# Designing a nanobody against D-fructose-6-phosphate amidotransferase

Target, D-fructose-6-phosphate amidotransferase from Pseudomonadota: MAAYVIAEVNVTEPKSYEEYRKLVPATLEKHGGRFLVRGGAVETKEGGWAPARIVVLEFSSMAQARNWYHSPEYQQALAIRLKTADSKVIFVEGA

Starting nanobody, numbered sequentially along the chain: EVQLVESGGGLVQPGGSLRLSCAASDYLFRAFFTGWYRQAPGKGREFVAAIFRSGSTDYADSVKGRFTISRDNSKNTVYLQMNSLRAEDTAVYYCAALSALGDPRLYWGQGTQVTVSS

Predicted starting complex, target first:
């Protein structure tokens, strides 16, 4: 079962947040993850949900997503995201 | 600034148990998470277990059901209870903490050796 990491991100320090964005692709490559959505344009349809930035990642399994999230290389990047953005992040198992 | 010191490693027979401790010089419970990683000879560091500030936990599939991470905030200490040890668990075990205060940084201990051998 594929796994998806879905994040709503409110960037609070744009210049420094860019440092985070530059580090993430290499961490994904090491763990077989890929971007499906990386801050693409958002259209609100129902419920008043208007997030500023959406990121969706795909992994081959929940185990791979967890390995990525807890990897030393991603954790180094995460330290920057925690400083530069308010985020809500979930892992979702695919169909 | 956080300093992390691991202890409790050693030589143990397959099927045995060990309890690792990670003591912090400062407030460990302020970390976004504290976790255990391990590095076997010739391999990179791999994730073992984490405990978040909220108390929720996460485990690598290879140790799930055998290892338990826990935290004692009064002692600034995180533990890893390792049961049903196997030869493939042989590694240097590192404690790590991600600080969320001030200037977020990932801090590492110096490691403790665990050897599982008959």
């Amino acid at each position: 079962m594929a796994a998806y990491v879905i994040a709503e991100v409110n960037v609070t320090e744009p210049k420094s947040y860019e440092e985070y964005r530059k580090l993430v692709p290499a961490t994904l490559e090491k763990h077989g993850g890929r971007f499906l959505v990386r801050g693409g344009a958002v259209e609100t349809k129902e419920g008043g949900w208007a997030p500023a930035r959406i990121v969706v990642l795909e992994f081959s399994s929940m185990a791979q997503a967890r390995n990525w999230y807890h990897s030393p290389e991603y954790q180094q990047a995460l330290a920057i995201r925690l400083k530069t953005a308010d985020s809500k992040v979930i892992f979702v198992e695919g169909a | 600034e956080v300093q992390l010191v691991e202890s409790g490693g050693g030589l143990v027979q397959p099927g045995g148990s060990l309890r690792l401790s990670c003591a912090a010089s400062d407030y460990l419970f302020r970390a976004f998470f504290t976790g255990w990683y391990r590095q076997a000879p010739g391999k990179g560091r791999e994730f073992v277990a984490a405990i978040f500030r909220s108390g929720s936990t996460d485990y690598a599939d290879s140790v799930k059901g055998r290892f338990t991470i826990s935290r004692d905030n009064s002692k600034n200490t995180v533990y890893l209870q390792m049961n049903s040890l196997r030869a493939e668990d042989t590694a240097v075990y590192y404690c790590a903490a991600l600080s969320a205060l001030g200037d977020p940084r990932l801090y590492w201990g110096q490691g403790t050796q665990v050897t599982v051998s008959s």

All the complexes here are computer models, so their contacts and binding outcomes are predictions rather than measurements.

## Trial 1

What does L98G/P104L/R105E, all in the binder's CDR3, do to the starting design?

Result: It is predicted to destabilize the complex greatly. Originally L98 rests against target L78, A79 and L82, P104 meets A79 and K83, and R105 only grazes A79. The variant cannot be placed reliably, perhaps because glycine removes a hydrophobic side chain while the loop also loses a stiffening proline.

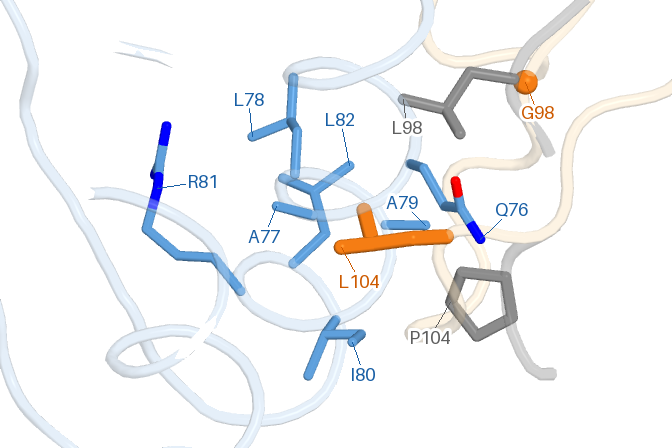
P104L and L98G near target L78, A79 and L82, with old side chains gray, new ones orange and target residues blue. Throughout, dashed lines are the polar contacts of just the one model drawn; the description keeps to bonds found in a majority of the models.

## Trial 2

How does L98G/P104M/R105K fare at the same positions?

Result: The calculation strongly disfavors it. Again no dependable pose emerges, although lysine keeps the positive charge at binder position 105. Suspicion therefore falls on losing L98 or P104, which flank target A79.

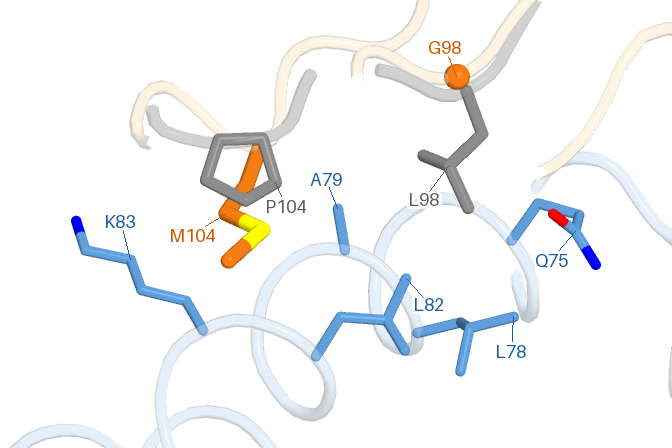
P104M and L98G beside target L78, A79, L82 and K83.

## Trial 3

What happens with L98E/D103Y/P104N in CDR3?

Result: The variant is predicted to bind much more weakly. Tyrosine cannot reproduce the salt bridge from D103 to target K83, and glutamate puts a charge where leucine met the nonpolar target residues L78, A79 and L82. Either could be costly, as could losing the proline, but the new pose is uncertain.

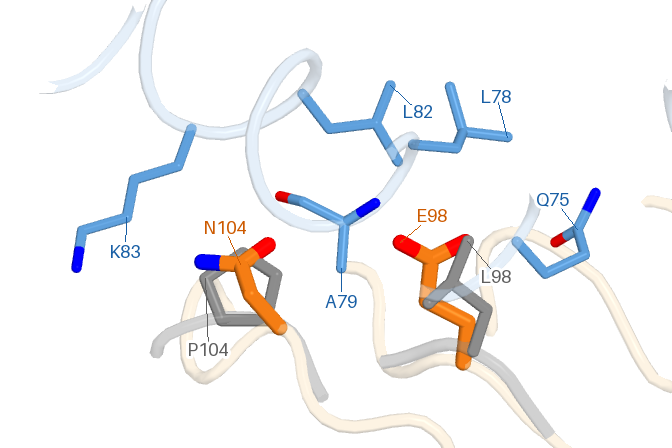
P104N and L98E near target L78, A79, L82 and K83.

## Trial 4

What should we expect from F32Q/D103L/R105D?

Result: A large destabilization is predicted, with no trustworthy pose. F32, in CDR1, lies against target L78 and L82, which polar glutamine probably covers less well. The binder's salt bridge from D103 to target K83 is given up too, so the causes cannot be separated.

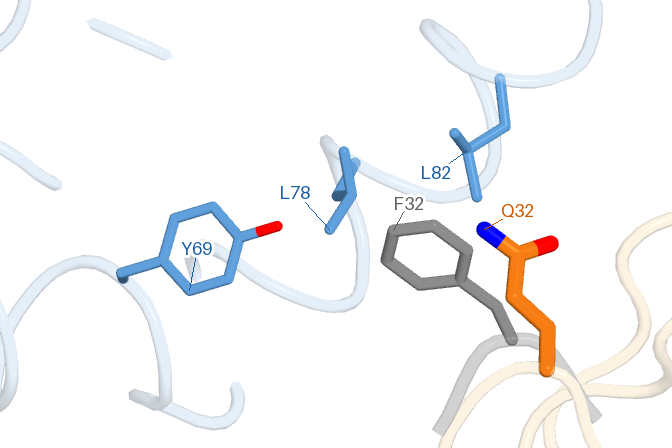
F32Q beside target Y69, L78 and L82.

## Trial 5

How does F33V/Y59S/L98F, touching all three loops, compare?

Result: It is disfavored by the calculation. In the starting design F33 contacts target Q75, while Y59 in CDR2 only brushes target R66. Phenylalanine keeps binder position 98 hydrophobic but may be too bulky against target L78, A79 and L82; the model is too uncertain to tell.

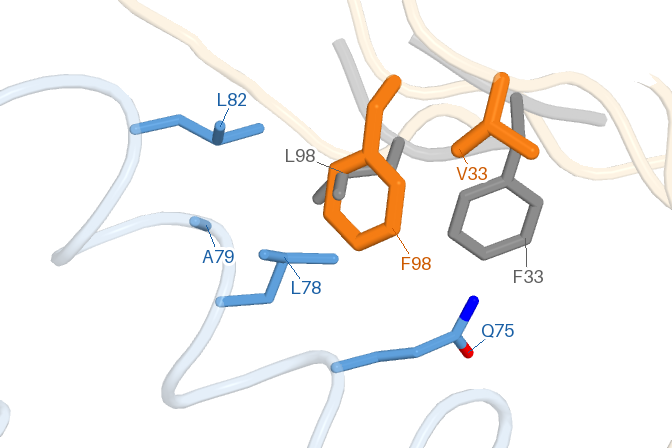
L98F and F33V near target Q75, L78, A79 and L82.

## Trial 6

What follows from D58S/P104A/L106K?

Result: Much weaker binding is predicted. D58, in CDR2, forms a salt bridge with target R66 and a hydrogen bond with H70, and binder L106 leans on target Q75. Serine lacks the charge, lysine adds one at a packing site, and alanine removes the proline ring. With the variant's placement unresolved, their shares are unknown.

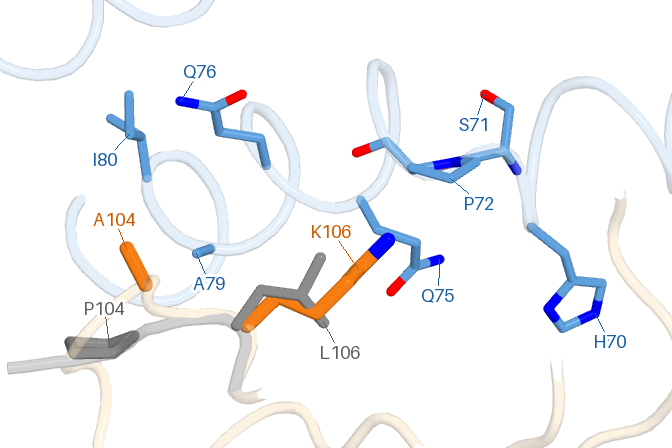
P104A and L106K near target P72, Q75, Q76 and A79.

## Trial 7

What is the effect of F32L/L98F/P104D?

Result: The calculation disfavors it heavily and finds no convincing pose. Binder positions 32 and 98 stay hydrophobic, but their new shapes may fit target L78 and L82 poorly. Aspartate could in principle pair with target K83, yet it sacrifices the proline's nonpolar contact with A79.

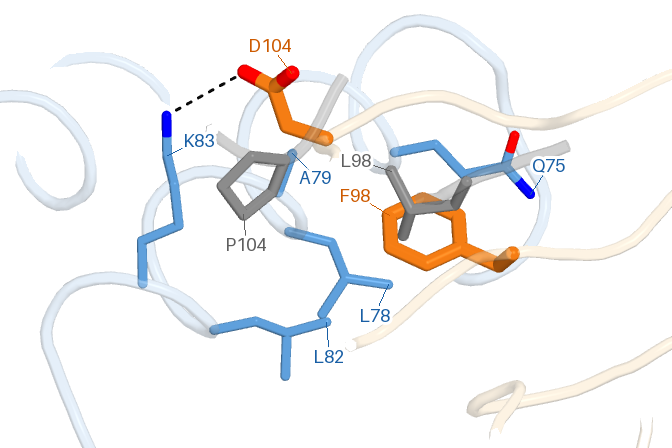
L98F and P104D beside target L78, A79, L82 and K83.

## Trial 8

Where does F32L/D58S/R105G leave the design?

Result: It is predicted to destabilize the complex severely. L98 and P104 are intact, yet the binder has no well-defined placement. Since R105 hardly reaches the target, likelier causes are the smaller side chain facing target L78 and L82 or the missing carboxylate beside R66 and H70, though glycine could also loosen CDR3.

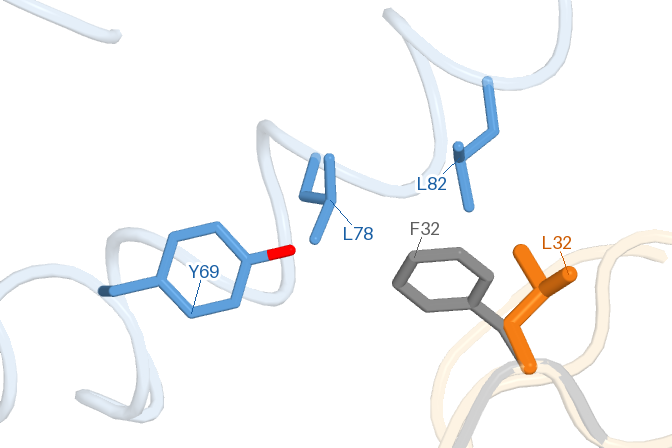
F32L near target Y69, L78 and L82.

## Trial 9

What does F52Y/D58A/D103P bring to CDR2 and CDR3?

Result: The variant is predicted to bind more tightly and becomes the best design so far. Y52 hydrogen-bonds to target H70, where F52 lay against Y69 and H70. A58 scarcely reaches H70 and P103 has no lasting target contact, so the salt bridges to target R66 and K83 both prove dispensable here.

Meanwhile binder L98 gains target Q75, binder A100 settles against target L82 and K83, and binder K64 no longer sits near the like-charged target R66. Proline may hold CDR3 in a more suitable shape, but its effect is not isolated.

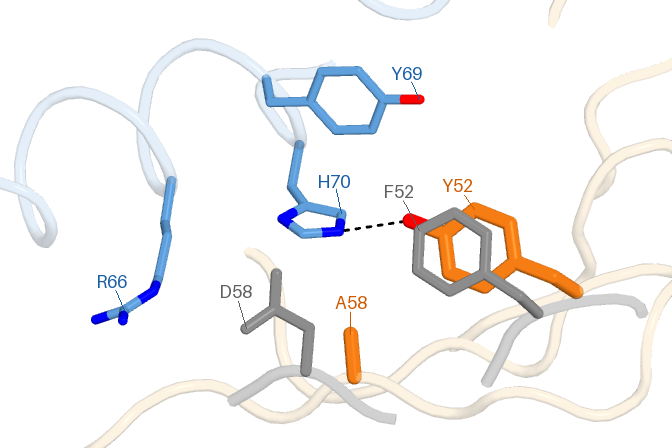
F52Y and D58A beside target R66, Y69 and H70.

## Trial 10

Building on that design, what does F33T/Y52F/A58D do?

Result: It is strongly favored by the calculation and is carried forward. T33 hydrogen-bonds to target Q75, which phenylalanine merely touched. F52 returns to target Y69 and H70, and D58 again contacts and hydrogen-bonds to H70. Binder D61 gains a salt bridge to target R66, although binder K64 is back near that positive charge, and binder L98 and A100 lose target L82 and K83, respectively.

Because positions 52 and 58 have reverted, the design differs from the start only by F33T/D103P. That pair accounts for the predicted progress from the start.

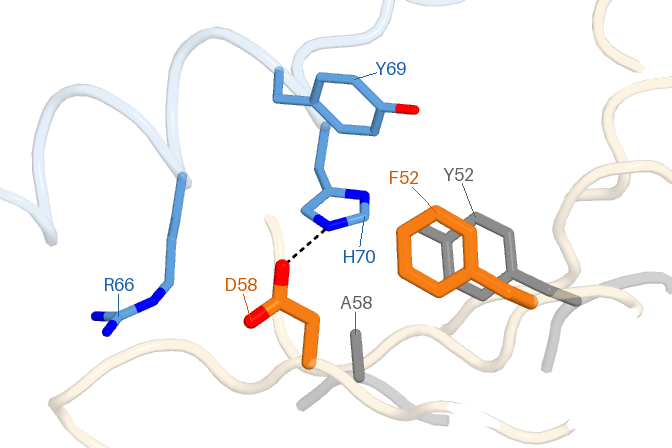
Y52F and A58D beside target R66, Y69 and H70.

## Trial 11

How does the design respond to A50L/D58S/S99Y?

Result: Predicted binding is far weaker, and the pose is unclear. A50 in CDR2 and D58 both sit against target H70, while S99 in CDR3 just skims target A79. Leucine and tyrosine may crowd sites held by small residues, and serine may not reach H70 as aspartate does.

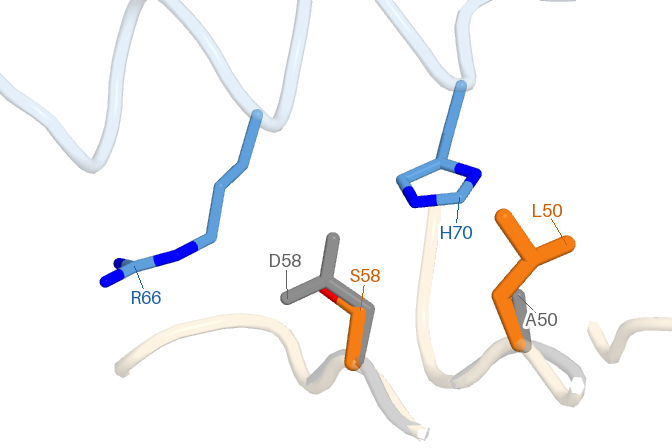
D58S and A50L near target R66 and H70.

## Trial 12

What comes of A50L/S99D/R105W?

Result: The complex is predicted to be greatly destabilized. L50 still contacts target H70, D99 makes no steady contact, and W105 gains target A79 and K83. However, binder F52 loses H70, P104 loses A79, and the backbone of binder G102 loses its hydrogen bond to K83. The larger side chains seem to displace useful neighbors.

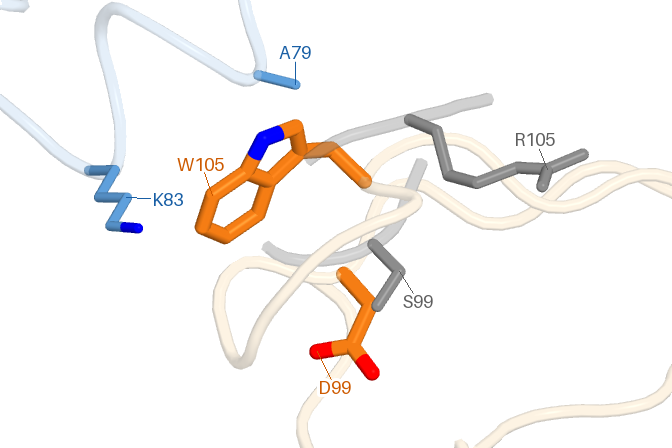
R105W and S99D near target A79 and K83.

## Trial 13

What do we get from T33A/D58E/L98T?

Result: It is predicted to stabilize the complex and becomes the best design so far. A33 gives up the hydrogen bond to target Q75, but T98 now supplies one while keeping leucine's contacts with target L78 and A79. Threonine, with a hydroxyl and a methyl, plausibly suits this border between polar and nonpolar surface.

E58 preserves aspartate's interactions with target H70. Binder A100 regains target K83 and L106 gains Q76, while target R66 loses both its salt bridge to binder D61 and its unfavorable proximity to binder K64. The three substitutions share the credit.

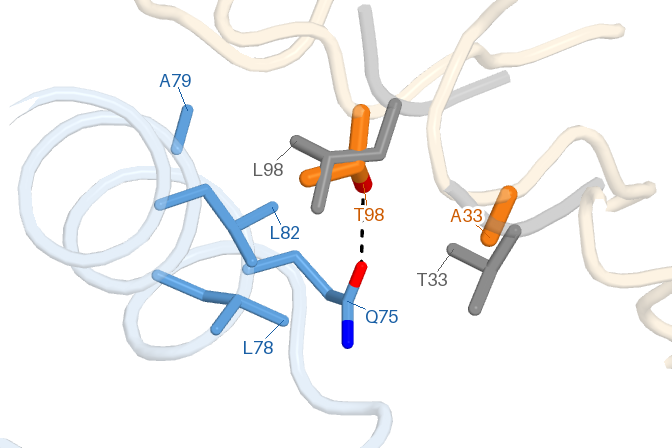
L98T and T33A beside target Q75, L78, A79 and L82.

## Trial 14

On this background, how does T98A/P104F/R105Y perform?

Result: The calculation disfavors it by a wide margin and yields no reliable pose. Alanine lacks the hydroxyl that bonds to target Q75. Phenylalanine may be too large where P104 fits against target A79, I80 and K83, and tyrosine replaces an arginine that only skirts target Q76 and A79.

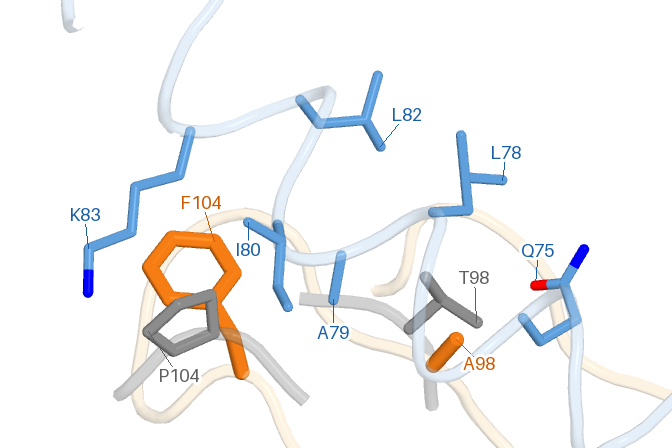
P104F and T98A near target Q75, A79, I80 and K83.

## Trial 15

What would F32P/L101R/P103D change?

Result: The variant is predicted to bind far more weakly, with its position on the target uncertain. Proline removes the aromatic ring covering target L78 and L82 and may distort CDR1. Neither L101 nor P103 holds a steady target contact, so any cost there may come through the shape or charge of CDR3.

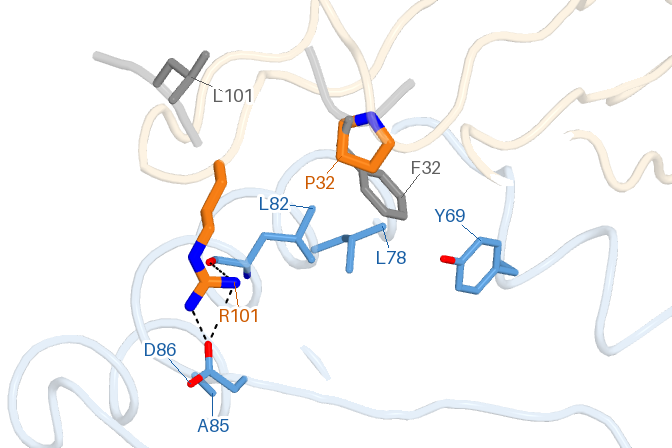
F32P and L101R near target L78, L82, A85 and D86.

## Trial 16

What is the outcome of E58V/P104N/L106E?

Result: It is predicted to destabilize the complex markedly, and no clear pose emerges. Valine cannot make glutamate's hydrogen bond to target H70, and asparagine replaces the proline facing A79, I80 and K83. L106 lies along target P72, Q75 and Q76, with a backbone hydrogen bond to Q76; burying a charge there is probably costly.

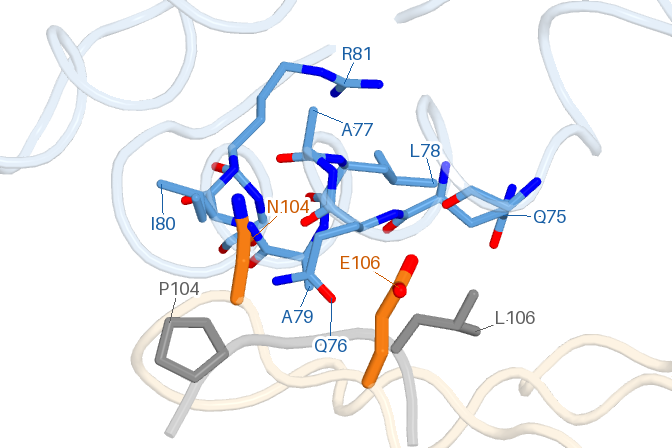
L106E and P104N near target P72, Q75, Q76, A79 and I80.

## Trial 17

How does S99L/P104W/R105T work out in CDR3?

Result: It is sharply disfavored by the calculation. W104 keeps target A79 and K83 but trades I80 for L82, while L99 and T105 offer little contact. Binder T98 loses target L78 and its hydrogen bond to Q75, binder E58 no longer lies snugly against target H70, and binder K64 again nears target R66. The bulky indole may shift the whole binder.

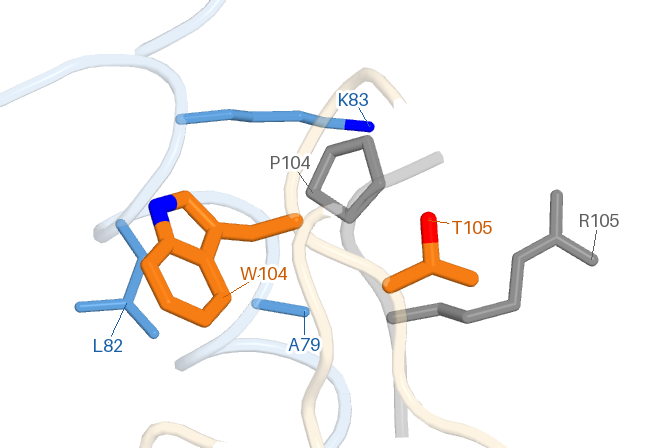
P104W and R105T beside target A79, L82 and K83.

## Trial 18

What does F32I/F52V/P104S do?

Result: Substantially weaker binding is predicted. I32 keeps target L82 but loses L78, V52 lets go of Y69 and H70, and S104 keeps I80 and K83 but loses A79. The backbones of binder S99, L101 and P103 gain hydrogen bonds to target K83, yet binder T98 loses L78 and its bond to Q75, and A100 loses L82. The new bonds apparently cannot repay the lost packing.

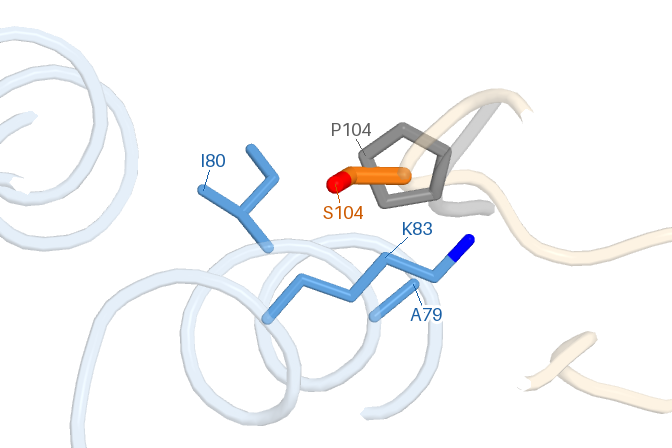
P104S beside target A79, I80 and K83.

## The best design and what the target wants

The best design comes from trial 13. It carries F33A/D58E/L98T/D103P and is predicted to bind much more tightly than the start, with a confidently modeled interface.

Final sequence: EVQLVESGGGLVQPGGSLRLSCAASDYLFRAFATGWYRQAPGKGREFVAAIFRSGSTEYADSVKGRFTISRDNSKNTVYLQMNSLRAEDTAVYYCAATSALGPPRLYWGQGTQVTVSS

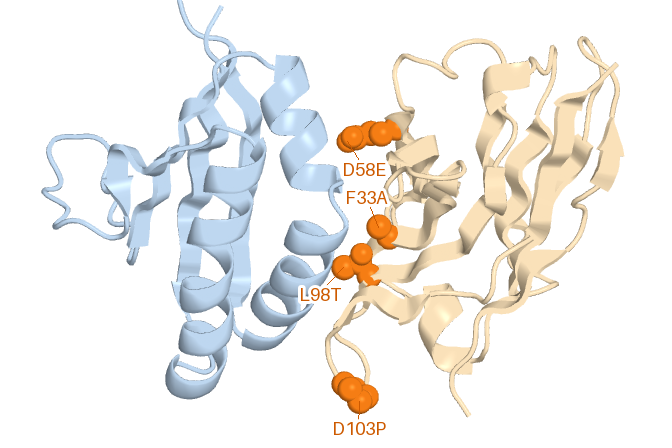
The whole final complex, with the target pale blue, the binder pale orange and side chains that differ from the start as orange spheres.

The predictions favor a close fit to the target's largely helical surface from Y69 to K83. Around target H70, they favor binder F52, which also covers Y69, a hydrogen-bonding acid at position 58, and the framework aromatics Y37 and F47, with Y37 bonding to the H70 backbone. Target P72 is covered by binder Y37, L106 and W108.

Farther along, the favored binder has aromatic F32 on target L78 and L82, and compact T98 bonding to Q75 while touching L78 and A79, with a small residue at position 33. In CDR3, A100 meets target L82 and K83, the G102 backbone bonds to K83, P104 fits against A79, I80 and K83, and L106 follows Q75 and Q76. Proline at 103 appears in every improved design, possibly shaping the loop.

The calculations disfavor variants that replace F32 or P104, enlarge A50 or S99, or put a charge at 106, and the best design needs no salt bridge to target R66 or K83. Because substitutions always came in groups, these preferences are inferences, but added contacts repeatedly fail to help when existing packing is lost.